# A nanobody against an archaeal Roadblock/LAMTOR2 domain protein

The starting design is a 114-residue nanobody that lies against its target, an archaeal Roadblock/LAMTOR2 domain-containing protein, using its framework and all three CDR loops. Every structure and binding outcome described here comes from computation, not experiment.

Target sequence: MMHMKALKEKLVTALEEMEASDPDIEASAVIRKDGLALASAIKHGDEGLIAAMSAAIYNIGSRAIKELSLGNIQRIMVNGKAGIIVMMGLDDKHILSVVTRPDSNMGLIITELTTTKEKLSKIL

Starting nanobody: QVQLVESGGGLVQAGGSLRLSCAASGSIFSAVLAGWYRQAPGKQRELVAAIFLDIYTLYADSVKGRFTLSRDNAKNTVYLQMNSLKPEDTAVYYCNVAVRRSYWGQGTQVTVSS

Predicted complex (target, then binder):
Amino acid sequence: MMHMKALKEKLVTALEEMEASDPDIEASAVIRKDGLALASAIKHGDEGLIAAMSAAIYNIGSRAIKELSLGNIQRIMVNGKAGIIVMMGLDDKHILSVVTRPDSNMGLIITELTTTKEKLSKIL
Amino acid sequence: QVQLVESGGGLVQAGGSLRLSCAASGSIFSAVLAGWYRQAPGKQRELVAAIFLDIYTLYADSVKGRFTLSRDNAKNTVYLQMNSLKPEDTAVYYCNVAVRRSYWGQGTQVTVSS
Repeated sequence: MMHMKALKEKLVTALEEMEASDPDIEASAVIRKDGLALASAIKHGDEGLIAAMSAAIYNIGSRAIKELSLGNIQRIMVNGKAGIIVMMGLDDKHILSVVTRPDSNMGLIITELTTTKEKLSKIL
Repeated sequence: QVQLVESGGGLVQAGGSLRLSCAASGSIFSAVLAGWYRQAPGKQRELVAAIFLDIYTLYADSVKGRFTLSRDNAKNTVYLQMNSLKPEDTAVYYCNVAVRRSYWGQGTQVTVSS
């Protein structure tokens, strides 16, 4: 119980640091592949919906890469006119999911996500 | 707003069966997720079974072959058939449905006696 609060707090801190360093990242969450959010930094939107949607998309994408023999999944990017969702595996049970502005520099976003994934993986 | 009402929990002997029902006050046809999670005292809430995007059903390893998730879109109801129940299945079972928001029921207690 107490160490899970500390774990969640460390994860939220890492997400908030990422969002502070890149204001184009508008929301972020660490999501269990079973559809529950473990931690989030979200100003707008529903944490539960983001978690459920990210888990669904990531699990299907991971299966597609596996079934087509394309190695290990790296990331999924879904581009809408009002924003971009980027999802990246943290380990066998967890996903990093972020929402960015539509005009974001994707090279910088991916670099920031990769750095944050490394921090999150050490906490998880 | 969608309200979820769970029913079907209770006390049952090991090896017995229960059927949980989760009636939604609105359509669940377009749900991103519809299913059941459980929480035993002192443990984190864990997935039991859920349908994602009406394409993919995920079961916890501990319940595979014993539990079956189904839904009736006409009745906006999600069912969990629980067979061959074990004492370790004792928990509060929560219905979760995510459509435009994630909604949770209040929970229904399942107690399996040895």

Numbering runs sequentially along each chain, not by an antibody scheme. The binder's framework meets a target loop: Y37 and R45 hydrogen-bond to target D34 and R32, while L47 and W104 rest on target D34 and L36. Binder Q44 touches target M4.

From CDR1 and CDR2, V32, L33, F52 and L53 cover a helical patch formed by target L49, A52, M53 and A56. In CDR3, R101 forms a salt bridge with target D46, and S102 hydrogen-bonds to the same residue through its backbone.

## The helical patch and its margins

The first candidate changes L to M at position 33, which seems to hurt predicted binding. Leucine sits against target A52, whereas methionine only grazes it. The branched side chain probably fits better, and a new contact between binder Y56 and target N59 does not compensate.

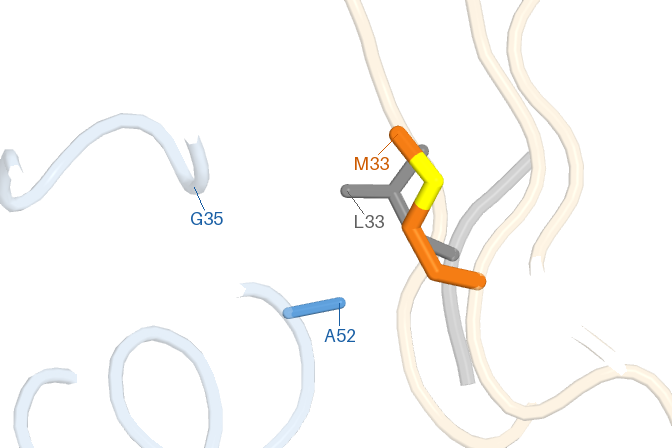
L to M at position 33, with the old side chain gray, the new one orange and target G35 and A52 blue. Dashes in these pictures mark polar contacts in a single prediction; the text follows the consensus of the predictions, so the two can differ.

Next come L to I at position 58 and S to A at position 102, with a large predicted loss of affinity. In the parent, L58 skims target K33 and D34, while S102 engages target D46 and G48. The candidate has no reliable pose, so neither substitution can be singled out.

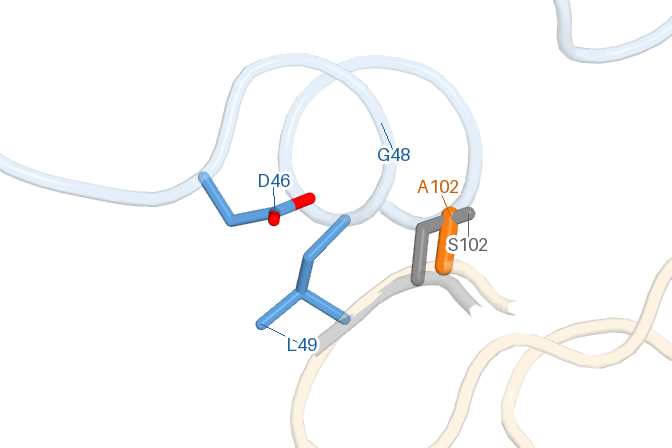
S to A at position 102, with target D46, G48 and L49.

Changing A to E at position 98 greatly destabilizes the modelled complex. Alanine lies at the edge of target L49 and A52, and with glutamate the binder cannot be placed confidently. A larger, charged group plausibly fits poorly beside this nonpolar surface.

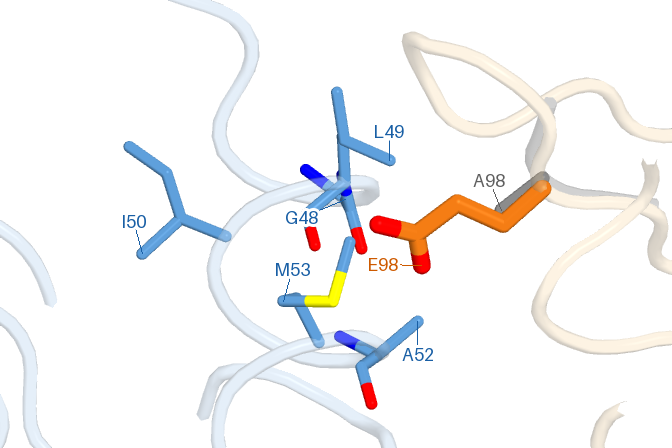
A to E at position 98, laid onto the parent's pose, with target G48, L49, I50, A52 and M53.

## CDR2, CDR3 and the target backbone

Combining Y to F at position 56 with S to V at position 102 appears to hurt predicted binding badly. The parent's Y56 only brushes target N59, while its S102 lies against target G48. No dependable pose emerges to show what either replacement does.

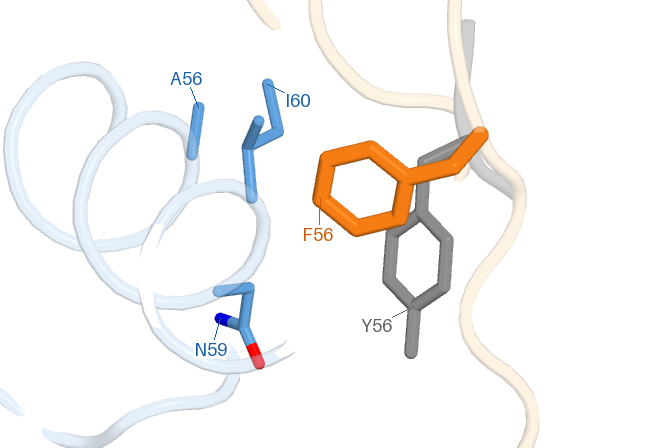
Y to F at position 56, with target A56, N59 and I60.

For Y to F at position 56, R to N at position 100 and S to Q at position 102, the prediction is a gain of affinity. Lacking the hydroxyl, F56 settles against target A56, N59 and I60. Q102 gives up the bond to target D46 but hydrogen-bonds to the backbone of target G35 and G48, where the absence of side chains presumably eases its approach. N100 stays peripheral, and binder V32 loses its contact with target L49.

This candidate becomes the parent, with credit undivided among its substitutions. Since F56 is tolerated here, valine is the likelier cause of the preceding loss.

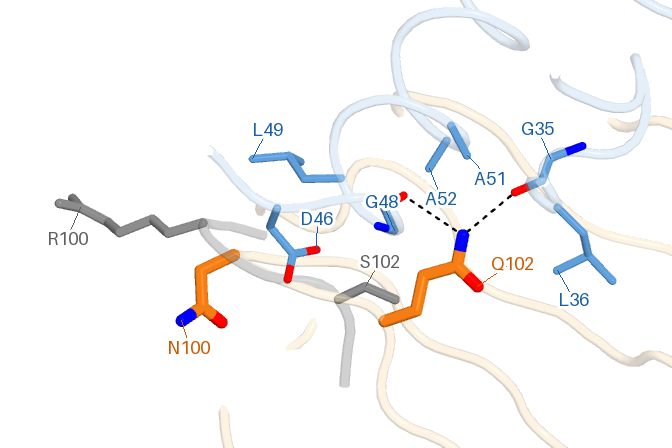
S to Q at position 102 and R to N at position 100, with target G35, L36, D46, G48, L49, A51 and A52.

Substituting F to Y at position 52 is predicted to stabilize the complex. The ring keeps its contact with target A56, while the residue gains packing against target D34 and a hydrogen bond to its backbone. Binder Y37 also packs against that aspartate now. The added hydroxyl apparently lets one side chain link helix and loop, and Y52 is carried forward.

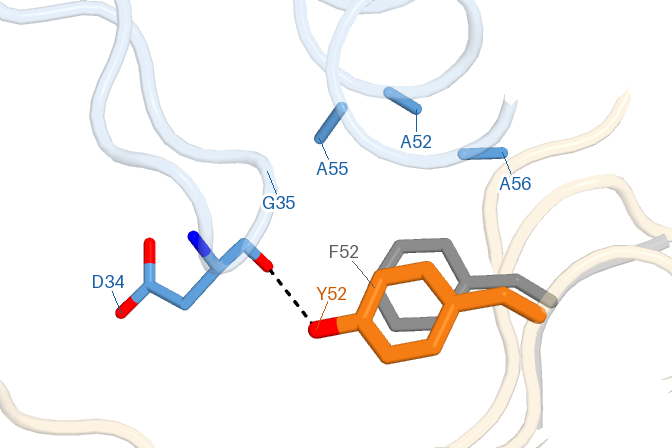
F to Y at position 52, with target D34, G35, A52, A55 and A56.

Together, V to F at position 32 and N to R at position 100 seem very harmful to modelled binding. V32 nestles against target A52 and M53, whereas N100 hardly meets target D46 and L49. Arginine is accommodated in the starting design, so crowding by phenylalanine is a reasonable suspicion, though there is no trustworthy pose to confirm it.

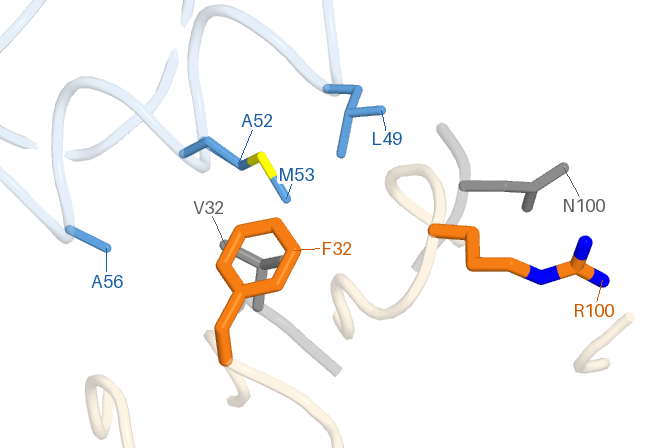
V to F at position 32 and N to R at position 100, with target L49, A52, M53 and A56.

With Y to F at position 52, L to V at position 53 and Q to L at position 102, expected affinity falls steeply. F52 and L102 still pack, but their side chains cannot hydrogen-bond to the target backbone, and the shorter V53 nearly loses target A56. Any of these losses may contribute.

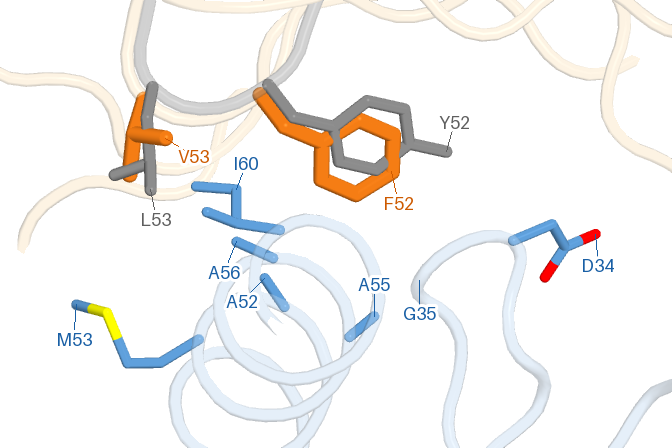
Y to F at position 52 and L to V at position 53, with target D34, G35, A52, M53, A55, A56 and I60.

## CDR3 beside target G48 and L49

Changing V to S at position 99 destabilizes the computed complex. Both residues barely reach target L49, yet binder Q102 loses its hydrogen bond to target G48. Position 99 may therefore act indirectly, through the shape of CDR3.

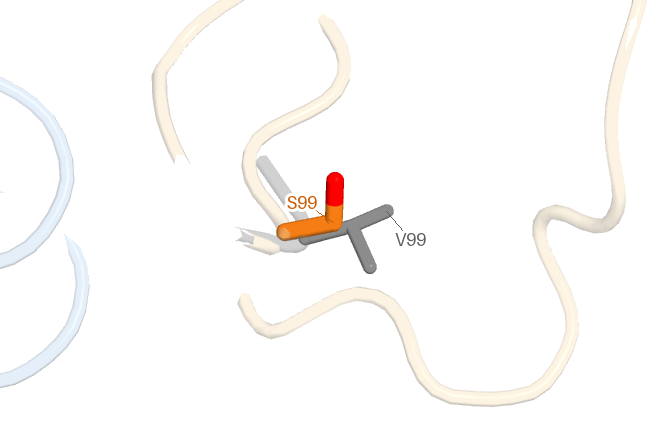
V to S at position 99, with no target residue near enough to draw.

Pairing F to S at position 29 with V to L at position 99 seems to help predicted binding, and both enter the parent. Position 29 has no steady target contact before or after, and leucine only skims target L49, as valine does. The contacts do not explain the gain.

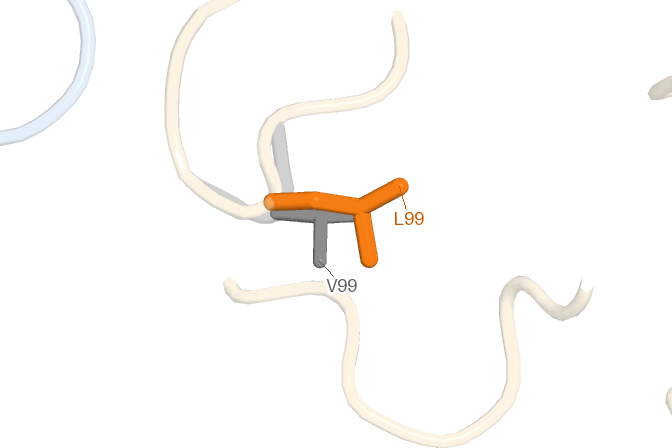
V to L at position 99, with no target residue near enough to draw.

For Q to T at position 102, the predicted outcome is a large loss of affinity. Threonine hydrogen-bonds to the backbone of target G48 and L49, but no longer to G35. Polarity alone appears insufficient, and glutamine's longer reach probably matters.

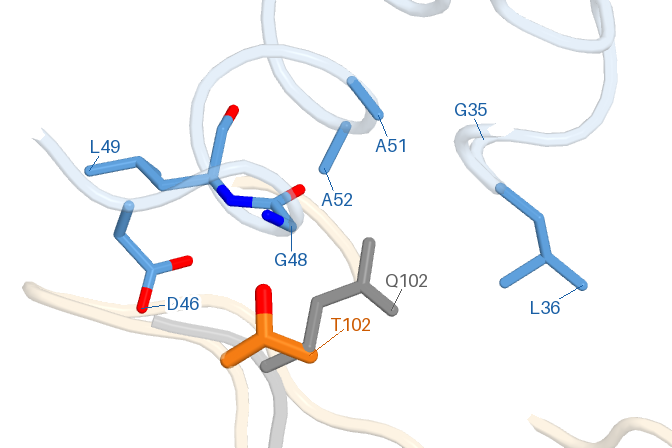
Q to T at position 102, with target G35, L36, D46, G48, L49, A51 and A52.

## The CDR2 aromatics and the CDR3 rim

The combination of Y to S at position 52, F to T at position 56 and L to R at position 99 strongly destabilizes the modelled complex. S52 loses the bond to target D34, T56 only grazes target I60 and R63, and R99 remains marginal. The small side chains probably cannot cover what the rings do, despite added framework contacts with target D34 and L36.

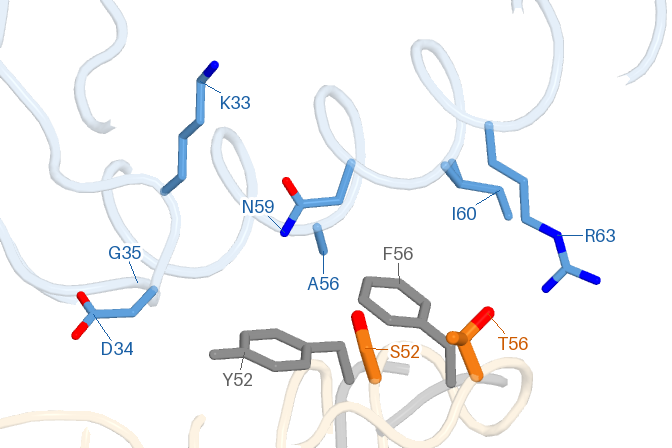
Y to S at position 52 and F to T at position 56, with target K33, D34, G35, A56, N59, I60 and R63.

Changing L to I at position 99 and Q to L at position 102 looks severely damaging to predicted binding. Position 99 keeps its faint touch on target L49. L102 rests on target G48 but forms neither of glutamine's hydrogen bonds, which is the likelier explanation.

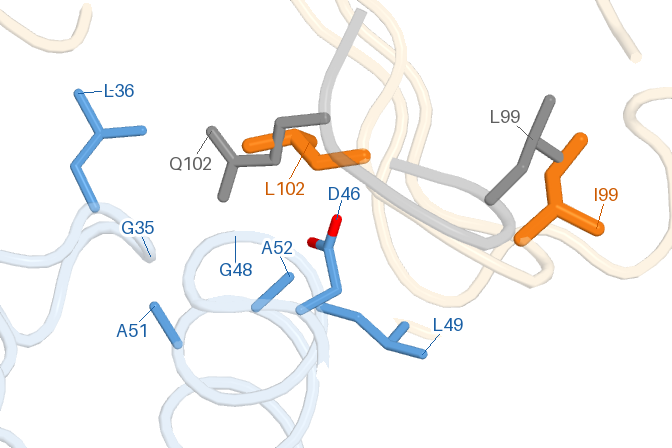
Q to L at position 102 and L to I at position 99, with target G35, L36, D46, G48, L49, A51 and A52.

Reverting Q to S at position 102 brings a large drop in expected affinity. The backbone bond to target D46 returns, as does packing of binder R101 on that residue, but the bonds to target G35 and G48 disappear. This single substitution isolates glutamine's advantage over the original serine.

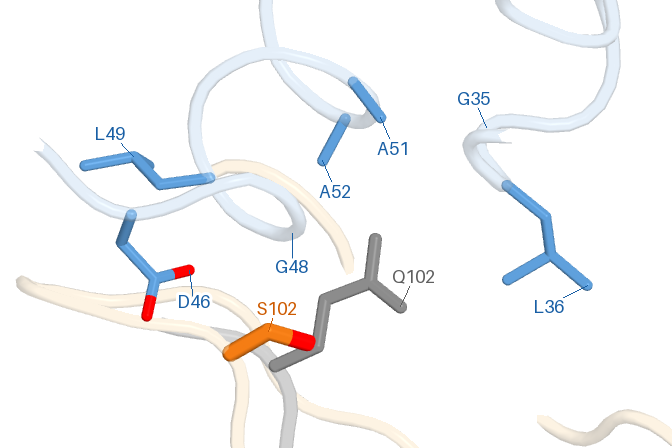
Q to S at position 102, with target G35, L36, D46, G48, L49, A51 and A52.

Reverting F to Y at position 56, N to R at position 100 and Q to S at position 102 is computed to destabilize the complex greatly. Binder R101 regains its salt bridge with target D46. That apparently cannot offset losing glutamine's bonds, along with packing from position 56 on target I60 and from Y52 on target D34.

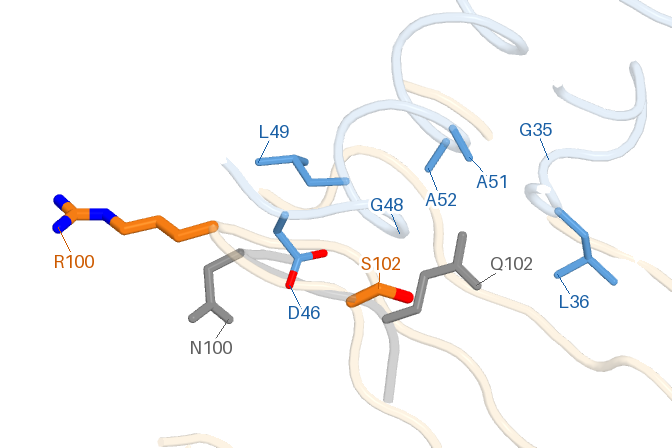
Q to S at position 102 and N to R at position 100, with target G35, L36, D46, G48, L49, A51 and A52.

The change of N to D at position 100 seems to do essentially nothing to predicted binding, so the parent stands. Binder L53 gains a contact with target M53, but position 100 still scarcely meets target D46 and L49, which may be why the charge is tolerated.

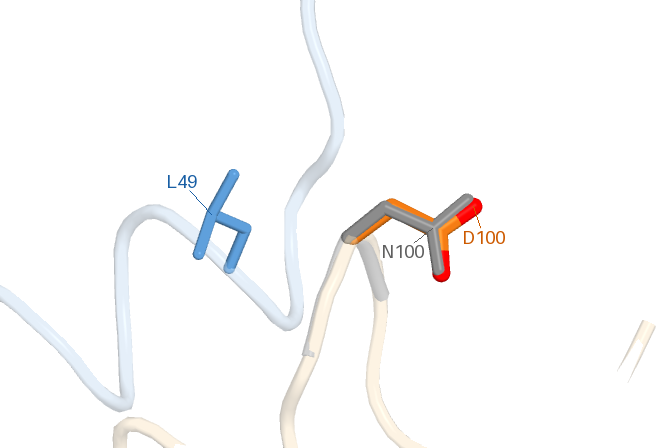
N to D at position 100, with target L49.

## The whole interface

The best design is the candidate that introduces S29 and L99, on top of Y52, F56, N100 and Q102. It is predicted to bind far better than the start, with a confidently modelled interface.

Final nanobody: QVQLVESGGGLVQAGGSLRLSCAASGSISSAVLAGWYRQAPGKQRELVAAIYLDIFTLYADSVKGRFTLSRDNAKNTVYLQMNSLKPEDTAVYYCNVALNRQYWGQGTQVTVSS

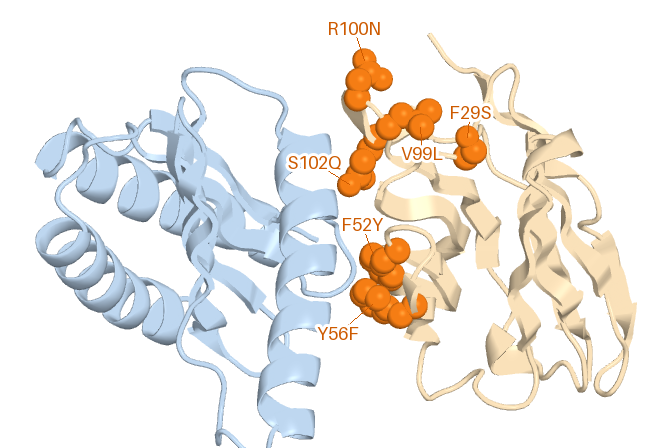
The final complex, with the target pale blue, the binder pale orange and side chains that differ from the start as orange spheres.

The predictions favor a binder that hydrogen-bonds to the target's backbone while covering its nonpolar helical patch. Glutamine at position 102 spans target G35 and G48, and tyrosine at position 52 links target D34 and A56. Phenylalanine suits position 56 beside target N59 and I60, although it is never tested alone. Aliphatic V32, L33 and L53 cover the patch, while framework Y37, R45, L47 and W104, never varied, hold the target loop.

They disfavor shorter or nonpolar residues at position 102, methionine at 33, glutamate at 98 and serine at 99. Combined substitutions also caution against bulk at 32 and small side chains at 52 and 56. Position 100 accepts asparagine or aspartate, and regaining the salt bridge to target D46 does not appear worth sacrificing glutamine's bonds.